Target, the bacterial antitoxin HicB 2: MSKNMRYPVKFEHDETGWAVMFPDIPEALTGGDTREEALAMAQDALVTAFDFYFEDRREIPTPSTKGEAFVEVPASIAAKVLLLNTMLQTRTSNAELARLLGTRPQEIQRIVSLSHSTKIDTIANALNALGKHLELVAI

Starting minibinder, 84 residues: MKYGVRVWIRDEDGEIVRLAHLADSEEAVDRLIKDLLEFQAKNPDLRVVARVVPASELTDEYLGYANVVDPKKKIPINYDPSRR

In silico complex, binder last:
Amino acid sequence: MSKNMRYPVKFEHDETGWAVMFPDIPEALTGGDTREEALAMAQDALVTAFDFYFEDRREIPTPSTKGEAFVEVPASIAAKVLLLNTMLQTRTSNAELARLLGTRPQEIQRIVSLSHSTKIDTIANALNALGKHLELVAI
Amino acid sequence: MKYGVRVWIRDEDGEIVRLAHLADSEEAVDRLIKDLLEFQAKNPDLRVVARVVPASELTDEYLGYANVVDPKKKIPINYDPSRR
């Protein structure tokens, strides 16, 4: 059974307060006066850190499977992460994917961006053009 | 300069300020990351993201908008929420 995309966290505490660290995504910084405050902001920090990966066109690391606590990636974001990683793995440019889908590279740029919402069927069609099926599981 | 630290600060409206800092040592990088965590903790309505890179990865665009975080202060001295 497939799991939702989720990343393990580690908690650190020192004289300045609490931090939640993502071993797989070191760019995600979140802190707070308490453990609970730092954790409450952790999903947003994780998603914001993904913007670095989208801007740089870097593959987002798959999450480690072991940890004491996890932060889930929202489903809409997770779908875009899968598309980014698939494009990088297949070395497919925006122009090439646009040709496969009969659209313009500018539209692909919007699809492969966290600053723009995208219908799930649009992401699924893009993945299908790259030889992948998007599978959804409610658990 | 051996290292760069790319920094994004997202405000409560979702607008992003891009910063970059140069550092000569791993110790200087570690202090900067700690200062950014303290800044984030004191500004919970902001979100700070940072990536350590080779200094050569920073382009003129990043350096043109970059602010140097003063390692003796707990907040970035050049934060400007109007830059995007």

The site combines a target loop, E27 to G32, with a helical face where target T48, A49 and F52 lie among the acidic D44, D51, E55 and D56. The binder's third strand pairs with the loop backbone, its first helix rests against target L29, and side chains from its sheet reach over the acidic face. All structures and effects on binding described here are computed estimates, and none has been tested by experiment. Mutations always refer to the binder.

Trial 1, W8K/I75T, ranks higher than the start. On the first strand, W8 lies against target D51, F52 and E55. Lysine still touches the phenylalanine and forms salt bridges with both acids, a plausible match for an aromatic ring flanked by negative charge. Binder loop position 75 has no lasting target contact before or after, so W8K is the likelier cause, though the mutations are not tested apart. Both enter the working design.

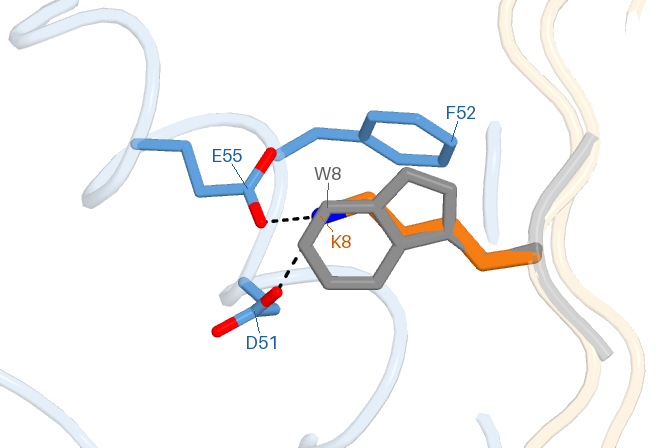
W8K beside target D51, F52 and E55, with the old side chain in gray, the new one in orange and target residues in blue. These views use one predicted model apiece and draw its polar contacts as dashes; the text goes by what most predictions agree on, which may be fewer bonds.

Trial 2, E38D, scores about level with the working design. E38, on the first helix, touches target T16, while the shorter aspartate makes no steady contact. That contact appears to matter little, and E38 stays.

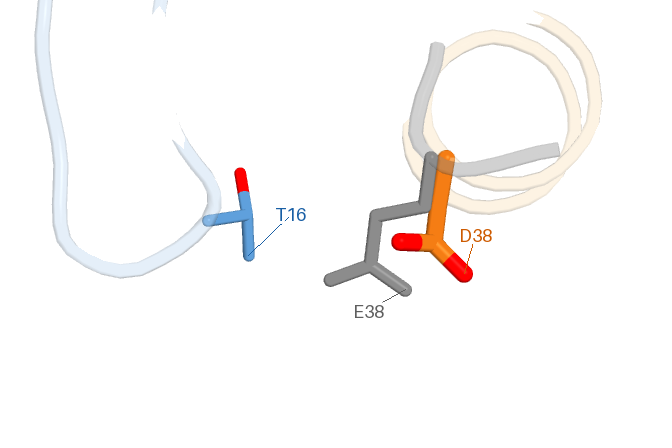
E38D beside target T16.

In trial 3, L37M scores above the working design and is kept. Leucine on the first helix contacts target A19, L29 and T30. Methionine retains only target L29, while binder Q40 gains a contact with target M41. The flexible, unbranched side chain may let the helix settle better, but the contacts alone do not explain the gain.

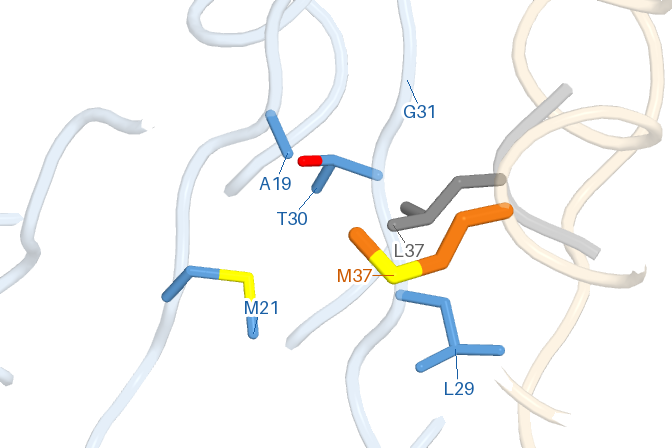
L37M among target A19, M21, L29, T30 and G31.

Trial 4, R47A, ranks higher. The third-strand arginine lies against target M41 and T48 and forms a salt bridge with target D44, whereas alanine simply touches that aspartate. Elsewhere, binder Q40 trades target M41 for a hydrogen bond to the target G31 backbone, and binder K8 and V49 gain packing, while R10 loses a hydrogen bond and A41 a contact. A small residue may allow a fit worth more than the salt bridge. A47 is carried forward.

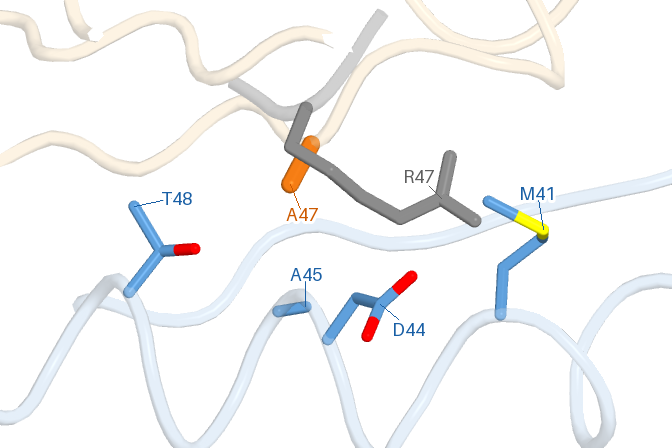
R47A near target M41, D44, A45 and T48.

With K8A, trial 5 scores far below the working design. Alanine still touches target F52 but loses the salt bridges to target D51 and E55. This suggests that a positive charge reaching both acids is a large part of what binder K8 contributes, and the lysine stays.

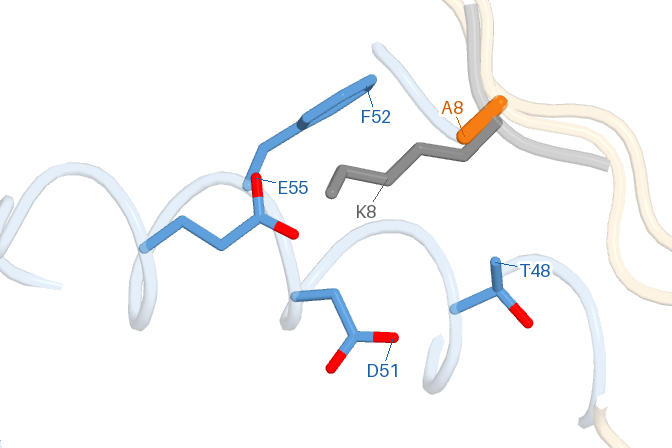
K8A near target T48, D51, F52 and E55.

Trial 6, A47D/V48I, ranks far lower and is dropped. Aspartate gains a hydrogen bond to target T48 but places a negative charge next to target D44. Beside it on the third strand, position 48 loses its backbone hydrogen bond to target L29, and the isoleucine only grazes the loop. Charge repulsion, disturbed strand pairing or both could be responsible.

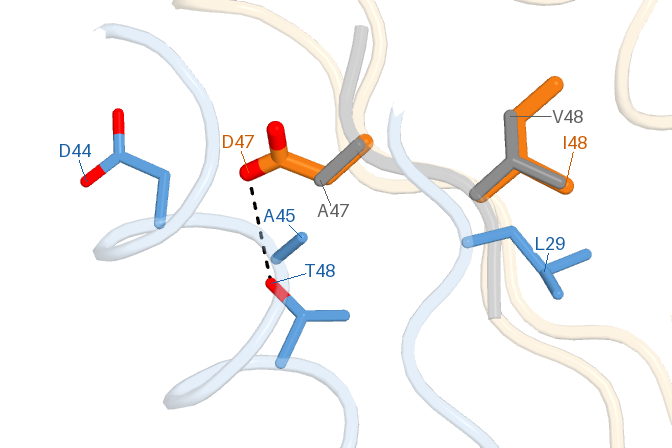
A47D/V48I near target L29, D44, A45 and T48.

In trial 7, R6K/V49K scores far below the working design. R6, on the first strand, contacts target F52 and pairs with target E55 and D56. V49, on the third, is nestled among target E27, A45, T48, A49 and F52. The variant cannot be placed reliably on the target, so its contacts are unknown. Forcing a long, charged lysine into the valine's snug site is a plausible cause, but R6K may contribute. Neither is kept.

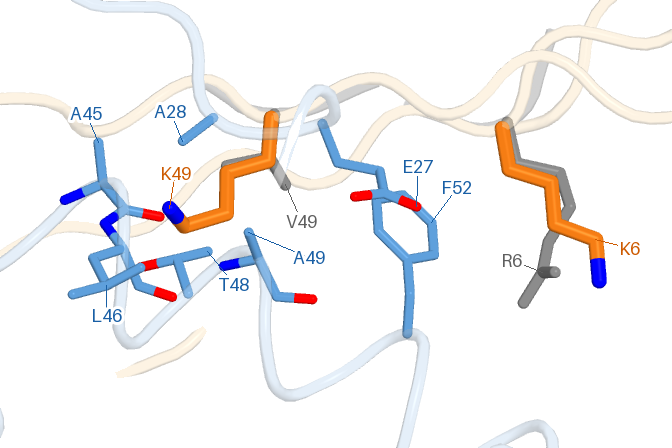
R6K/V49K laid onto the earlier design's pose, with target E27, A45, T48, A49 and F52 among the residues drawn.

Trial 8, R51Y, ranks far lower. Arginine on the third strand lies against target F52 and forms salt bridges with target E27 and D56, despite the nearby positive charge of target R58. With tyrosine the modeled complex is too uncertain to show what replaces these contacts. R51 remains.

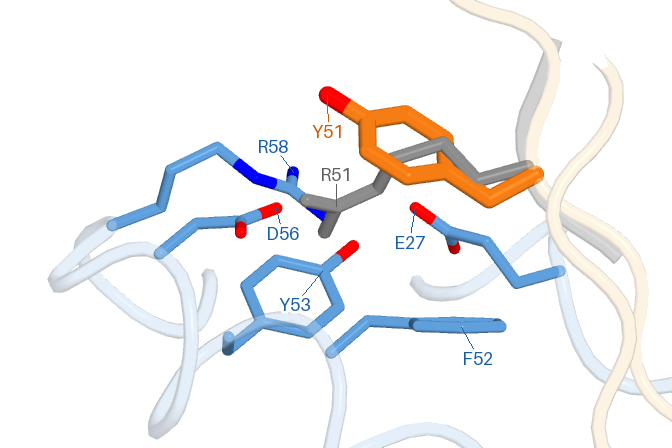
R51Y with target E27, F52, Y53, D56 and R58.

R10V, in trial 9, scores far below the working design, which keeps R10. Both side chains touch target T48 from the first strand, so the contacts leave the drop unexplained. Valine may lack the reach or positive charge that suits this acidic face.

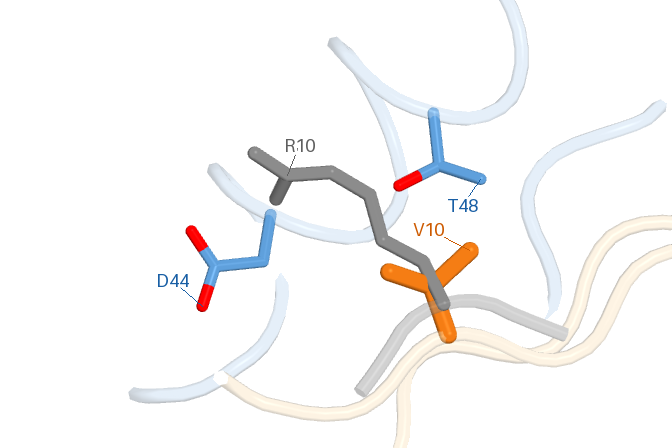
R10V near target D44 and T48.

Trial 10, V49A, ranks higher and joins the working design. Alanine gives up target A45 but still meets target E27, T48, A49 and F52, and binder A41 gains a contact with target G31. As at position 47, trimming the side chain may let the third strand sit more comfortably against the target helix.

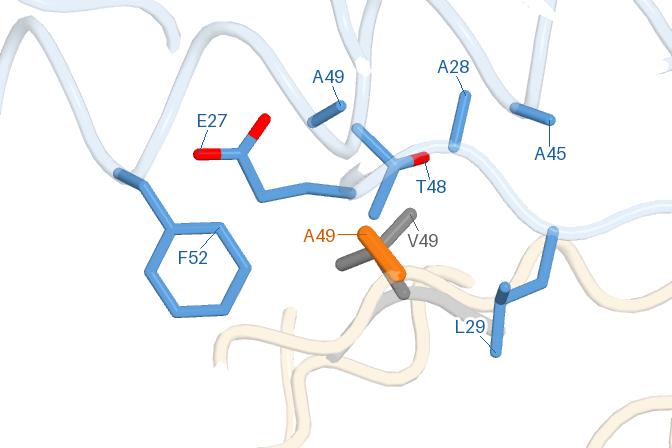
V49A among target E27, A45, T48, A49 and F52.

In trial 11, R51W ranks far lower and is discarded. Tryptophan spreads across target E27, F52, Y53 and R58 but cannot form the arginine's salt bridges. Binder R18, on the second strand, also loses its bridge to target D51. Both aromatic replacements fare poorly here, which could reflect their bulk or the missing charge.

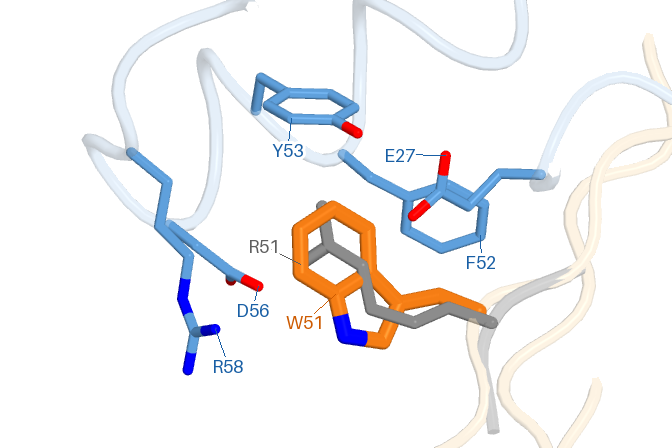
R51W with target E27, F52, Y53, D56 and R58.

Trial 12, R51I, scores about the same as the working design, so R51 stays. Isoleucine keeps the packing against target E27 and F52, and binder I33 picks up target L29. The same salt bridges disappear as with tryptophan, at no clear cost. Ring size or shape therefore seems a better explanation for the aromatic results than lost charge.

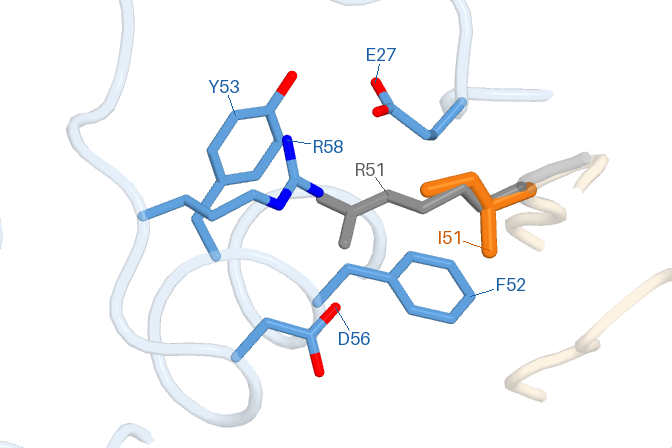
R51I with target E27, F52, Y53, D56 and R58.

With Q40A/Y62E, trial 13 scores above the working design. On the first helix, position 40 exchanges a hydrogen bond to the target G31 backbone for packing against target T30. On the second helix, Y62 had a hydrogen bond to target E55, while glutamate makes no stable contact. Binder I33 gains target L29, and binder R6 loses its salt bridges to target E55 and D56. These shifts give no clear reason for the gain. Both mutations are carried forward.

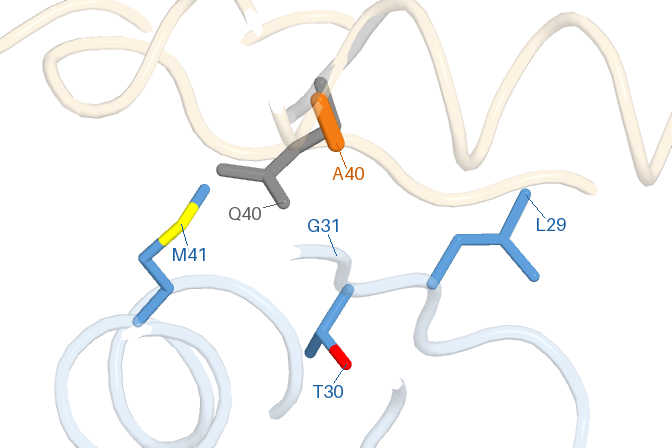
Q40A near target L29, T30, G31 and M41.

Trial 14, R10K, leaves the ranking essentially unchanged, and R10 is retained. Lysine keeps the contact with target T48 and adds a hydrogen bond to it, while binder I16 loses target D51. Set beside the valine result, this suggests that either long, positive side chain serves here.

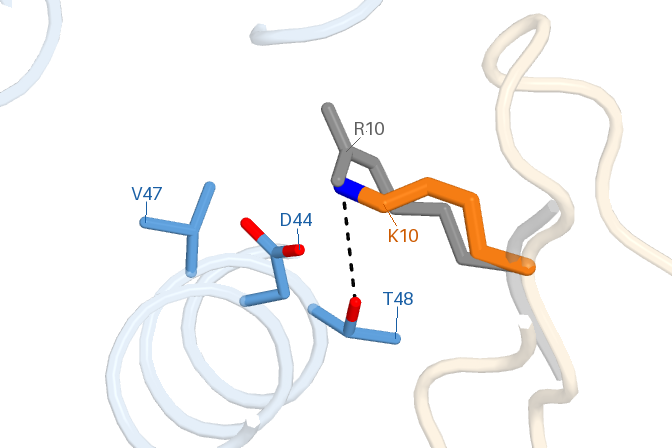
R10K near target D44, V47 and T48.

In trial 15, A40Q ranks level with the working design, so A40 stays. Restoring glutamine brings back the hydrogen bond to target G31 and adds contact with target M41. Binder M37 gains target A19, and binder V48 loses its packing against target L29. Since the reversal costs little, the gain in trial 13 probably owes more to Y62E, although that glutamate has no steady partner on the target.

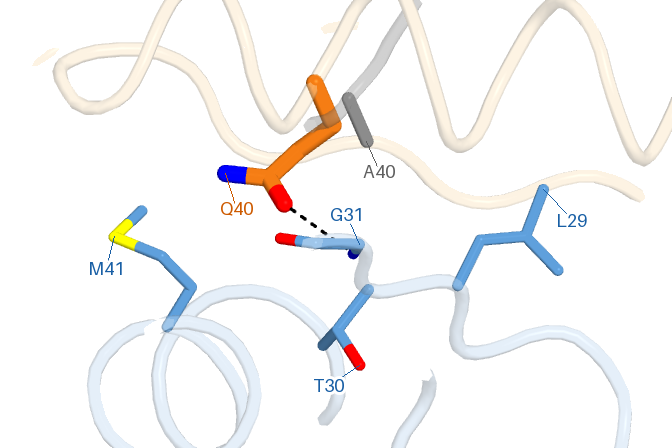
A40Q near target L29, T30, G31 and M41.

Trial 16, N43M, scores much the same and is not adopted. Both residues only brush target M41 from a binder loop, so the more hydrophobic side chain seems to find little to engage.

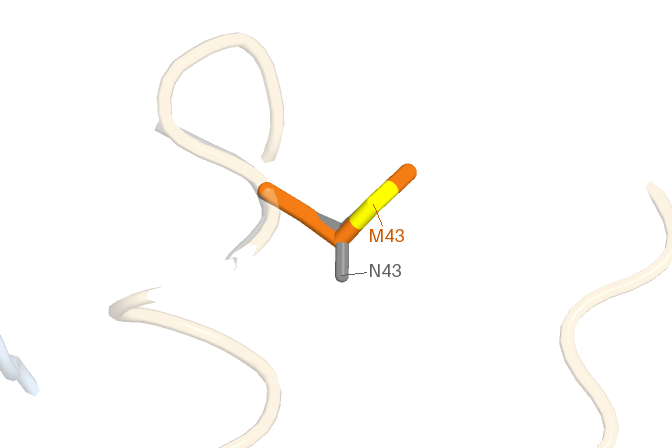
N43M, with no target residue close enough to be drawn.

A50K, in trial 17, ranks about even with the working design. The third strand's backbone hydrogen bond to target E27 persists, and lysine adds a hydrogen bond to the target P26 backbone and packing against target L29. Binder I33 and A40 lose their contacts with the same loop, which may cancel the benefit. A50 stays.

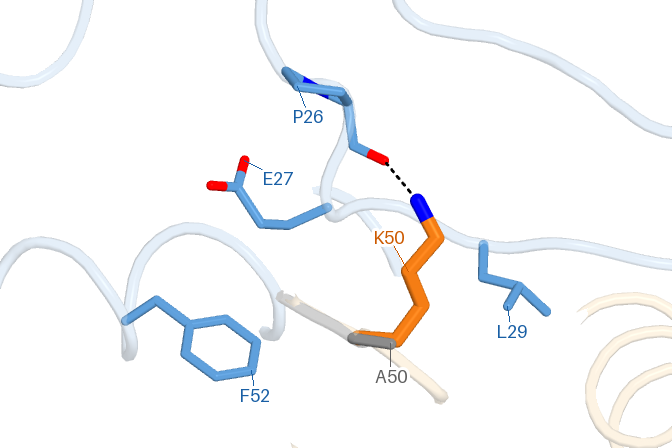
A50K near target P26, E27, L29 and F52.

Trial 18, I16K/A50Y, ranks lower. On the second strand, lysine turns a packing contact with target D51 into a salt bridge. Tyrosine keeps the backbone bond to target E27 and reaches target L29, which binder I33 and L36 no longer touch. Binder R10 also loses target T48, though new contacts appear elsewhere. The ring may crowd the first helix away from the loop, but the two mutations' effects cannot be separated. Neither is kept.

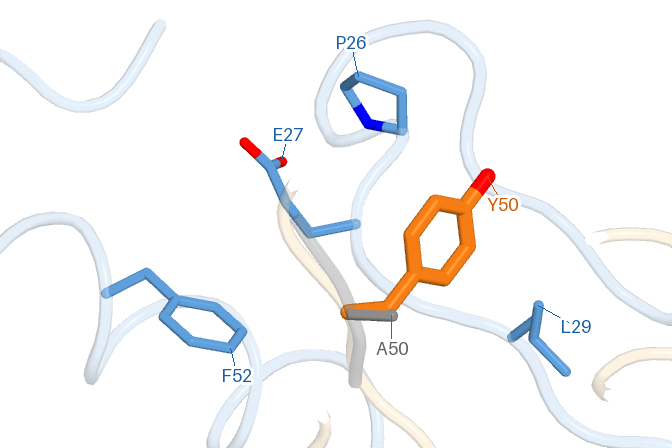
A50Y near target P26, E27, L29 and F52.

The best design overall is the one from trial 13, which carries W8K/L37M/Q40A/R47A/V49A/Y62E/I75T. It ranks far higher than the start, and its interface is predicted with confidence.

Final sequence: MKYGVRVKIRDEDGEIVRLAHLADSEEAVDRLIKDLMEFAAKNPDLAVAARVVPASELTDEELGYANVVDPKKKTPINYDPSRR

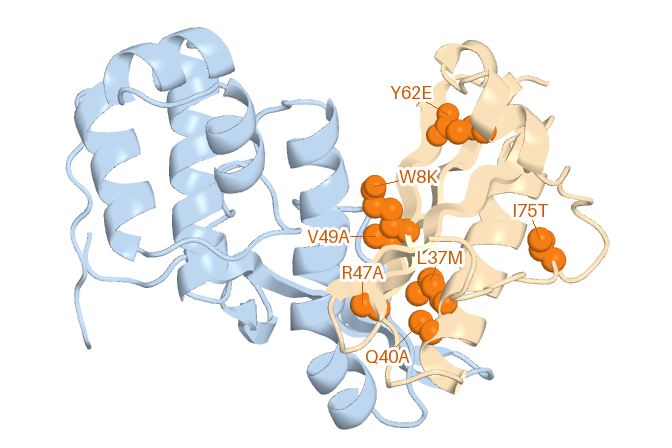
The whole final complex, with the target in pale blue, the binder in pale orange and side chains that differ from the start as orange spheres.

Against this target, the predictions favor a binder strand whose backbone at positions 48 and 50 pairs with target L29 and E27, with small side chains at 47 and 49 facing the target helix. They favor long, positive residues over the acidic face: lysine at 8, which joins R18 in pairing with target D51 and E55, and arginine or lysine at 10. Hydrophobic I33, L36 and M37 on the binder's first helix cover target L29, with methionine preferred to leucine at 37. Position 51 takes arginine or isoleucine against target E27 and F52.

The predictions disfavor aromatic rings at 51 and short, uncharged residues at 8 or 10. An acid at 47, lysine at 49 and tyrosine at 50 are also suspect, though each is tested only alongside another mutation. An added salt bridge or hydrogen bond does not by itself improve predicted binding, so the strand's fit and the packing around target L29 appear worth protecting first.